# Shaping a minibinder for a bacterial GIY-YIG protein

A site that combines a β-strand with greasy and charged side chains poses a threefold chemical problem: a binder must satisfy backbone hydrogen bonds, cover nonpolar surface and accommodate charges that are already comfortable in water. Here that site belongs to a bacterial GIY-YIG domain-containing protein, and the binder is a 92-residue minibinder. All the structures and binding outcomes below are computed, and none is measured.

Target sequence: MPNNERATAENLHHVYILKCSDGKSYTGCTNNLSNRLARHRKGQVHFTKSRLPVELITYITFNDKYKAYQFEKYLKSGSGRAFMNKRLI

Starting binder: EEIPLKDVKDKNTTLIRIHLLPKRLSLSDIAEIAKSFIKFFLKNFGIGEEFRVYIYPLDNDDSKRPVIYLRFSEKKDYLEIFRFYIKKLKEQ

Backbone model:
């Protein structure tokens, strides 16, 4: 069975938090954090392009896509934002 | 000395790496973060799951050793084991 490091990297999922220029955060989820951060910094992400510069302040890596997605959804909820603001940023 | 996420082969184990700003690496903040993660995972994923959580400084390479490793499962009271690890870390 071929060893594919790209397939291994695609099995890792990152929930990340940026601090934007307006002092507020942006939460996202990606299987390629460095590429996604580059897109943010180039102004290629609609939600953050008017809020540059952005700063990575937290990221959490899961070996399970569903759990990463559920955690991102949680962080975007009212209780999740409270947790994020108190403990992660 | 803990196993990186990509090297684990146990199908019932979820591996999590948390990269935090240095200000969040105090023992009290880490204890509260771990408690919140345990509550979230038990509430949302429940029975039969084991979680291994590795905590790193944000500017640390994933290939380097974490500053804290936590292991918890609902089949054992890993909250007591977690409290034990935090106590040992304070003694250093």
């Amino acid at each position: 069975m071929p060893n594919n490091e790209r397939a291994t990297a695609e099995n890792l999922h990152h929930v990340y938090i940026l601090k934007c220029s307006d002092g507020k955060s942006y939460t996202g989820c990606t299987n390629n954090l460095s590429n996604r951060l580059a897109r943010h910094r180039k102004g290629q992400v609609h939600f953050t392009k008017s809020r540059l510069p952005v700063e990575l302040i937290t990221y959490i890596t899961f070996n399970d896509k569903y759990k990463a997605y559920q955690f991102e959804k949680y962080l975007k909820s009212g209780s999740g934002r409270a947790f994020m603001n108190k403990r992660l940023i | 000395e803990e196993i990186p996420l990509k090297d684990v082969k146990d199908k019932n184990t979820t591996l999590i790496r948390i990269h935090l700003l240095p200000k969040r690496l105090s023992l009290s903040d880490i204890a509260e973060i771990a408690k919140s993660f345990i509550k979230f995972f038990l509430k949302n994923f429940g029975i039969g799951e084991e979680f291994r959580v590795y905590i790193y400084p944000l500017d640390n390479d994933d290939s380097k050793r974490p500053v804290i490793y936590l292991r918890f499962s609902e089949k054992k009271d890993y909250l007591e084991i977690f409290r034990f690890y935090i106590k040992k870390l304070k003694e250093q």

Each step makes substitutions in the parent, meaning the best design so far. Target residues are labelled as such, and all others belong to the binder.

## Step 1: Ser36→Glu

Ser36, in the binder's first helix, rests against target Phe83. Does the Ser36→Glu variant bind better or worse than the parent?

Prediction: Neither; binding is about the same.

Glutamate keeps that contact and hydrogen-bonds to target Tyr74, but Glu32 loses its salt bridge to target Arg87. Gains and losses may cancel, and the starting design remains the parent.

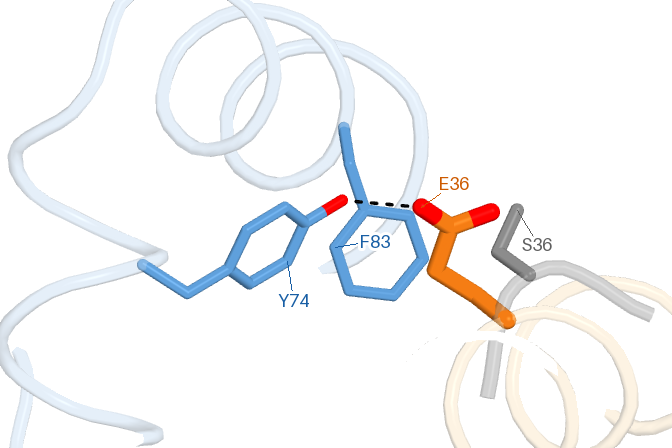
Ser36→Glu beside target Tyr74 and Phe83, with the old side chain gray, the new one orange and target residues blue. Each close-up shows one of several predicted models, with close polar atoms joined by dashes; the text counts only contacts that most of the models share.

## Step 2: His19→Glu and Ser36→Glu

His19, on the first strand, meets target Tyr59 through backbone pairing, packing and a further hydrogen bond. Ser36 touches target Phe83. Is glutamate at both positions a keep, a cut or a matter of indifference?

Prediction: Cut; binding worsens.

Both positions retain their partners, while Arg24 loses contact with target Lys86 and Arg87. Since Ser36→Glu alone is neutral in this parent, suspicion falls on His19→Glu.

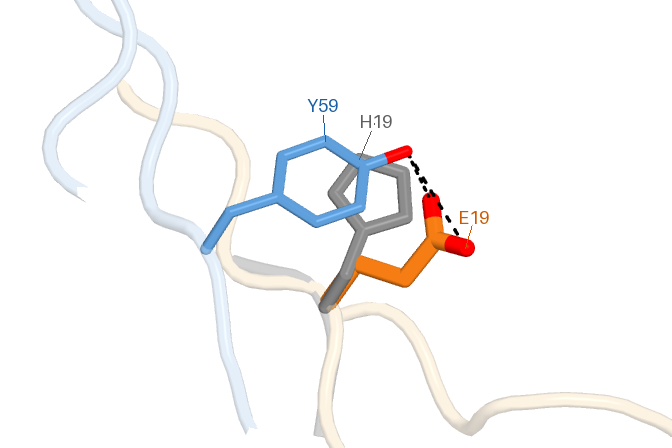
His19→Glu beside target Tyr59.

## Step 3: Phe40→Ile and Asn44→Glu

In the first helix, Phe40 lies against target Phe71 and Tyr74, while Asn44 has no steady target partner. Is binding lost with isoleucine and glutamate in their places?

Prediction: Yes, binding declines.

Ile40 touches both rings plus target Phe83, and Glu44 reaches target Tyr74. Arg24, however, lets go of target Lys86 and Arg87, which may outweigh the gains. Neither substitution can be blamed alone.

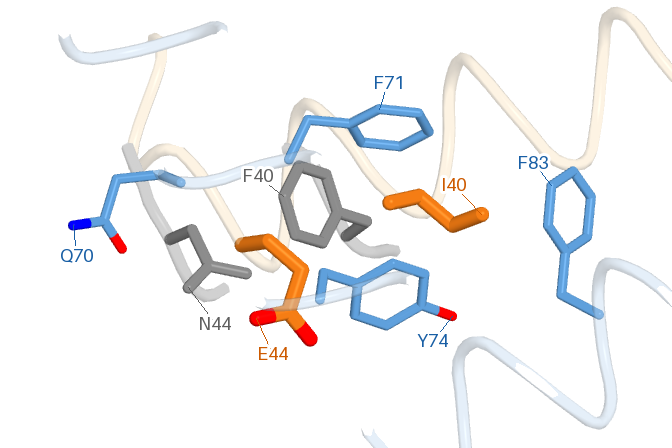
Phe40→Ile and Asn44→Glu with target Gln70, Phe71, Tyr74 and Phe83.

## Step 4: Ile18→Val and Asn44→Glu

Ile18, on the first strand, touches target Ile60, and Asn44 has no lasting contact. Do a smaller valine at 18 and glutamate at 44 leave the target more firmly bound?

Prediction: Yes, more firmly.

Val18 still touches target Ile60, Glu44 finds no steady partner, and Phe41 gains contact with target Phe71. A smaller strand residue might let the helix settle differently, though the credit belongs to the pair. Both substitutions are carried forward.

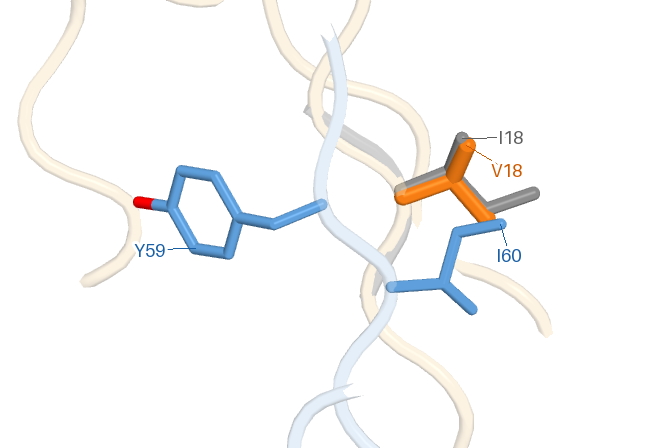
Ile18→Val beside target Tyr59 and Ile60.

## Step 5: Ile16→Met and Phe40→His

Strand residue Ile16 contacts target Phe62, and Phe40 contacts target Phe71 and Tyr74. What do methionine at 16 and histidine at 40 do to affinity?

Prediction: They reduce it.

Met16 keeps its partner, but His40 touches only target Tyr74, and Phe45 loses target Tyr66. The smaller, more polar histidine may cover this aromatic patch poorly, although methionine's flexibility could also cost something.

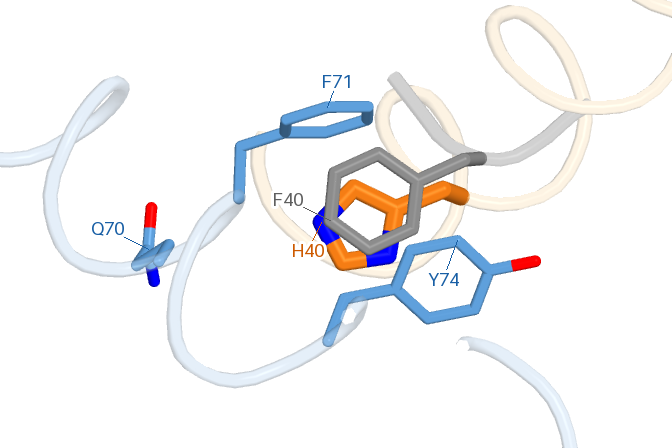
Phe40→His near target Gln70, Phe71 and Tyr74.

## Step 6: Lys39→Asn

Lys39 sits in the first helix without a steady target contact. Would an asparagine variant bind better or worse than the parent?

Prediction: Neither; it binds about as well.

Asn39 also stays clear of the target, and no contacts change, so this charge seems to matter little to the interface. The parent keeps lysine.

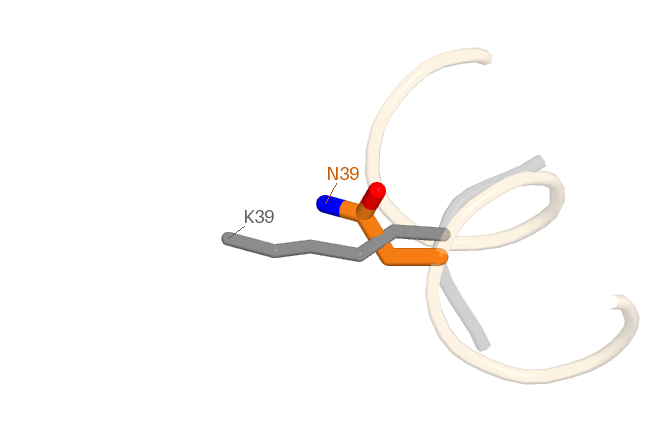
Lys39→Asn, with no target residue near enough to draw.

## Step 7: Val18→Tyr and Asp29→Trp

Val18 touches target Ile60, and loop residue Asp29 forms a salt bridge with target Arg87. What is the call on tyrosine and tryptophan here: keep, cut or indifferent?

Prediction: Cut; binding worsens sharply.

Tyr18 extends to target Leu88, and Trp29 lies against target Lys86 and Arg87. The salt bridge disappears, as do Arg24's contacts with that lysine and arginine. Crowding and lost charge pairing are both plausible causes.

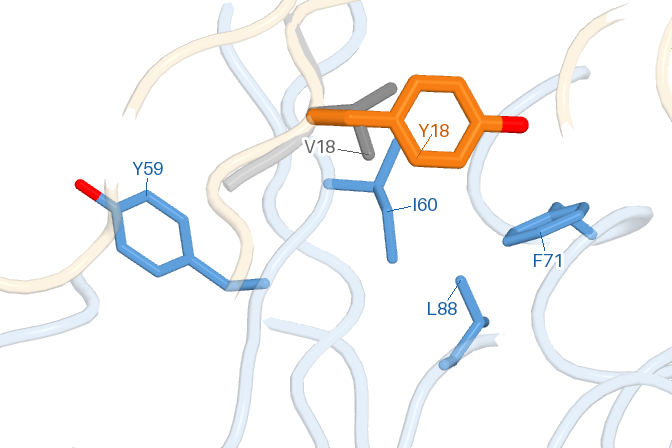
Val18→Tyr among target Tyr59, Ile60, Phe71 and Leu88.

## Step 8: His19→Glu

His19 pairs with the backbone of target Tyr59 and leans against that residue. Is binding lost with His19→Glu alone?

Prediction: Yes, it declines.

Glu19 preserves both interactions, so the contacts do not explain the drop. Perhaps a carboxylate is harder to strip of water at this position.

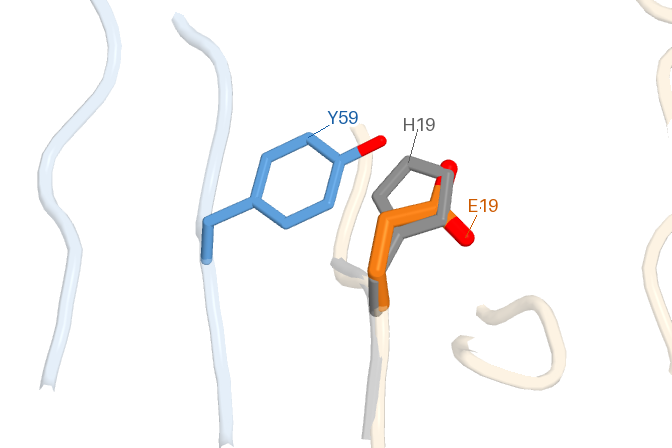
His19→Glu next to target Tyr59.

## Step 9: Arg17→Tyr and His19→Met

Arg17 and His19 pair backbone to backbone with target Thr61 and Tyr59, respectively. With tyrosine at 17 and methionine at 19, is the target held more firmly?

Prediction: No, much less firmly.

The pairing survives and Tyr17 adds packing against target Thr61, but the binder shifts. Asp29 loses its salt bridge to target Arg87, and Phe45 leaves target Tyr66. One or both of the original side chains may help set the binder's orientation.

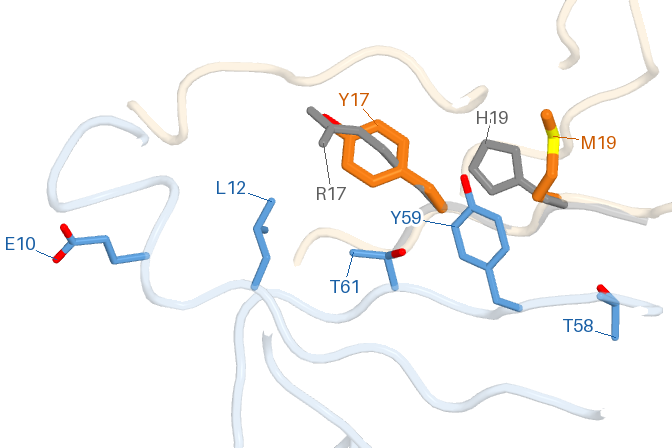
Arg17→Tyr and His19→Met with target Glu10, Leu12, Thr58, Tyr59 and Thr61.

## Step 10: Arg24→His and Phe45→Leu

Loop residue Arg24 hydrogen-bonds to the backbone of target Lys86 and Ile89 and touches target Arg87. Phe45, in the first helix, covers target Tyr66, Lys67 and Gln70. How does affinity respond to histidine at 24 and leucine at 45?

Prediction: It falls steeply.

Neither replacement holds a steady contact, the binder moves, and Phe41 loses target Phe71. The shorter side chains probably lack the reach, though their separate costs are unknown.

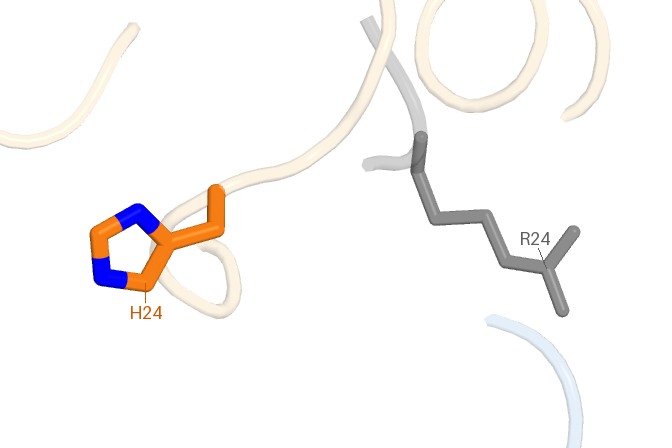
Arg24→His, with the old binder overlaid on the new pose and no target residue close enough to draw.

## Step 11: Ile16→Ser and His19→Phe

Ile16 rests against target Phe62, and His19 pairs with target Tyr59. Does a variant with serine at 16 and phenylalanine at 19 bind better or worse?

Prediction: Far worse; binding drops heavily.

The binder cannot be placed reliably on the target, so there are no new contacts to interpret. Serine removes nonpolar surface and phenylalanine adds bulk; either could unsettle the strand.

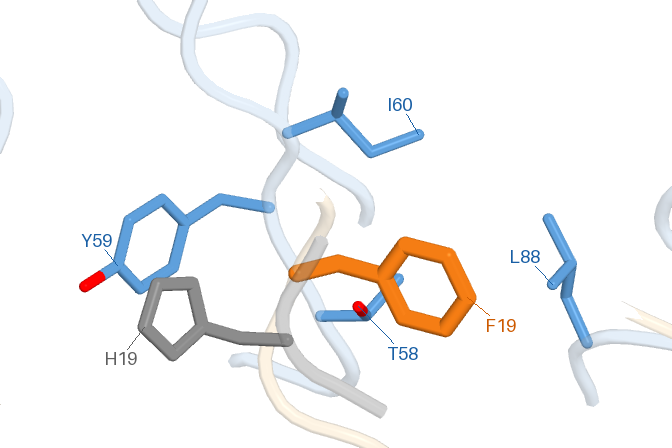
His19→Phe with target Thr58, Tyr59, Ile60 and Leu88.

## Step 12: Leu15→Phe and Phe41→Met

Strand residue Leu15 pairs with the backbone of target Asn63, while helix residue Phe41 touches target Phe62 and Phe71. Phenylalanine at 15 with methionine at 41: keep, cut or indifferent?

Prediction: Cut; binding weakens.

Phe15 reaches target Leu12 and retains a hydrogen bond to target Asn63, but loses the backbone-to-backbone pairing. Met41 touches only target Phe62. Poorer strand pairing and thinner aromatic packing may both contribute.

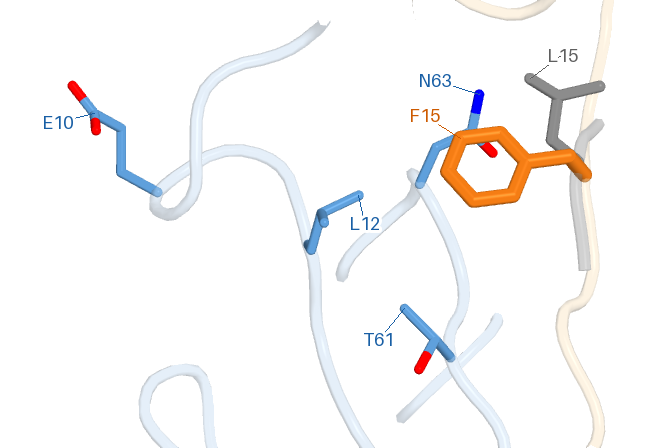
Leu15→Phe near target Glu10, Leu12, Thr61 and Asn63.

## Step 13: Pro22→Lys and Arg52→Lys

Pro22 lies in the loop after the first strand, and Arg52 is on the second strand. Neither steadily touches the target. Is binding lost when both become lysine?

Prediction: No, it is gained.

Lys22 forms a salt bridge with target Glu55 and lies along target Ile57, while Lys52 has no steady partner. The binder shifts, bringing Leu20 against target Thr58 and Leu88, and Leu21 against target Leu56, as Arg24 gives up some contacts.

The new charge pair and freedom from proline's rigid ring are plausible reasons, but neither substitution is tested alone. Both pass into the new parent.

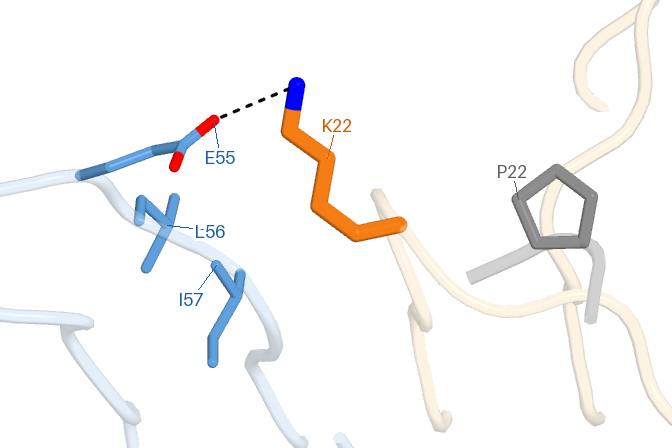
Pro22→Lys beside target Glu55, Leu56 and Ile57, with the old binder overlaid on the new pose.

## Step 14: His19→Glu

In the repositioned parent, His19 still pairs with and rests against target Tyr59. Does glutamate here leave the target more firmly bound?

Prediction: No, less firmly.

Glu19 keeps the local contacts. Lys23 gains a hydrogen bond to the backbone of target Ile89, and Phe40 loses target Gln70. These changes offer no clear explanation, but the repeated penalty suggests that glutamate itself suits this position poorly.

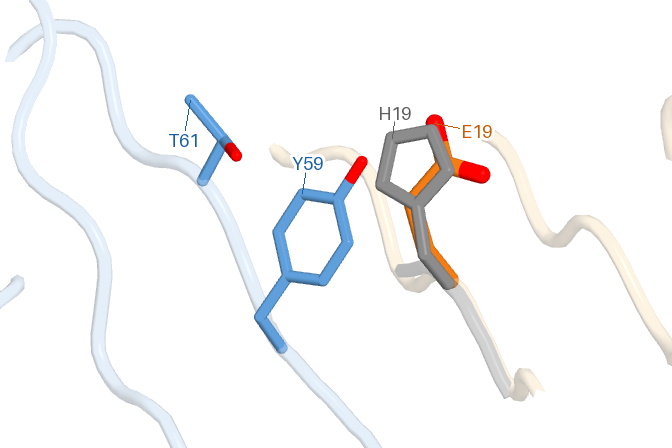
His19→Glu with target Tyr59 and Thr61.

## Step 15: Ser36→Glu

Ser36 still sits against target Phe83. What does glutamate do to affinity in this parent?

Prediction: It reduces it.

Glu36 hydrogen-bonds to target Tyr74, as in step 1. Despite some gains elsewhere, Phe41 loses target Phe71 and Lys23 loses target Leu88. The new bond may not repay the disturbed packing in this setting.

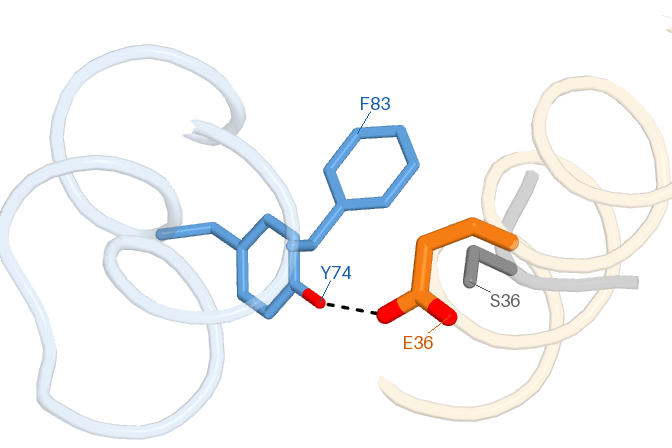
Ser36→Glu near target Tyr74 and Phe83.

## Step 16: Leu21→Val

Loop residue Leu21 spans target Leu56, Ile57 and Tyr59, and pairs with the backbone of that isoleucine. Does the valine variant bind better or worse than the parent?

Prediction: Much worse; binding drops sharply.

Val21 keeps the backbone bond but touches only target Ile57. Salt bridges from Lys22 to target Glu55 and from Asp29 to target Arg87 also vanish. Valine is shorter and branches closer to the backbone, so it probably cannot fill the space that seats this loop.

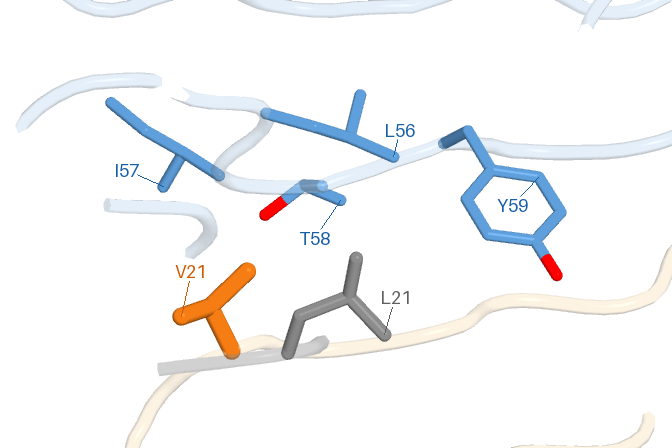
Leu21→Val with target Leu56, Ile57, Thr58 and Tyr59.

## Step 17: Phe40→Ile

Phe40 now touches target Gln70, Phe71 and Tyr74. What is the call on isoleucine alone: keep, cut or indifferent?

Prediction: Keep; binding improves.

Ile40 settles against target Tyr74 and Phe83, and the binder shifts. New hydrogen bonds join Thr13 to target Asn63, Lys23 to target Ile89, and Ser36 to target Arg87, while Asp29 and Glu32 release that arginine.

The compact side chain may allow a better overall fit. Its different fate in step 3, where Val18, Lys22 and Lys52 are absent, suggests that the benefit depends on context. Ile40 is carried forward.

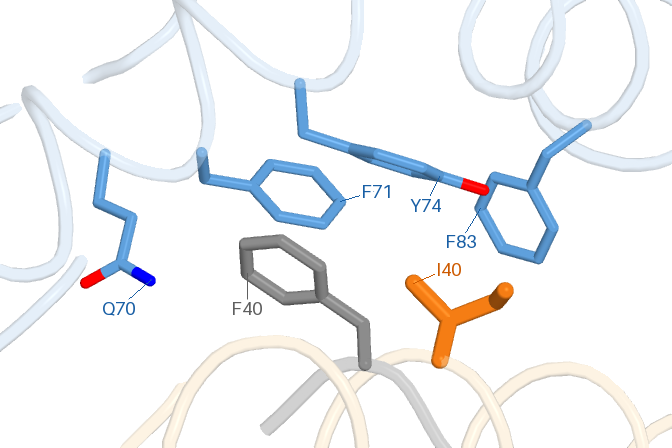
Phe40→Ile among target Gln70, Phe71, Tyr74 and Phe83.

## Step 18: Ser36→Glu

Ser36 now touches and hydrogen-bonds to target Arg87. Is binding lost with glutamate in its place?

Prediction: Yes, binding declines.

Glu36 forms a salt bridge with that arginine, but Thr13 loses its bond to target Asn63, and Lys23 loses target Lys86 and Leu88. Making room for the longer side chain may cost more than the charge pair returns.

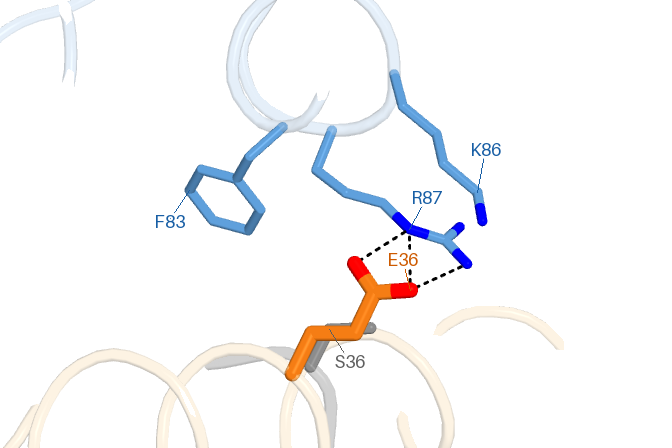
Ser36→Glu beside target Phe83, Lys86 and Arg87.

## The resulting design

The best design comes from step 17 and carries Ile18→Val, Pro22→Lys, Phe40→Ile, Asn44→Glu and Arg52→Lys. It is predicted to bind far better than the start, with a confidently modelled interface.

Final binder: EEIPLKDVKDKNTTLIRVHLLKKRLSLSDIAEIAKSFIKIFLKEFGIGEEFKVYIYPLDNDDSKRPVIYLRFSEKKDYLEIFRFYIKKLKEQ

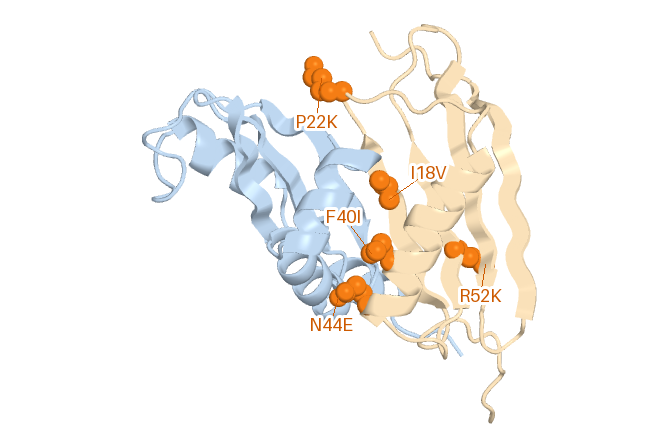
The final complex, with the target pale blue, the binder pale orange and side chains that differ from the start as orange spheres.

## What this target wants from a binder

The predictions favor an extended segment whose backbone, at positions 15, 17, 19 and 21, pairs with target Asn63, Thr61, Tyr59 and Ile57. Modest nonpolar side chains at 16 and 18 cover target Phe62 and Ile60. Histidine is preferred to glutamate at 19, and leucine is strongly preferred to valine at 21. In the favored loop, Lys22 meets target Glu55 and Lys23 bonds to the backbone at the target's C-terminus.

Along the helix, the predictions favor a small polar serine at 36 and, given the other retained substitutions, isoleucine at 40. Phenylalanines at 37, 41 and 45 cover the patch around target Phe62, Phe71 and Phe83, and Glu49 pairs with target Lys67 at its edge.

They argue against glutamate at 19 or 36 and against shortening Leu21. Evidence from paired substitutions also cautions against bulky aromatics at 18 and 29, serine at 16, and shorter side chains at 24 and 45. An added hydrogen bond or salt bridge is expected to help only when it outweighs what the rest of the interface gives up.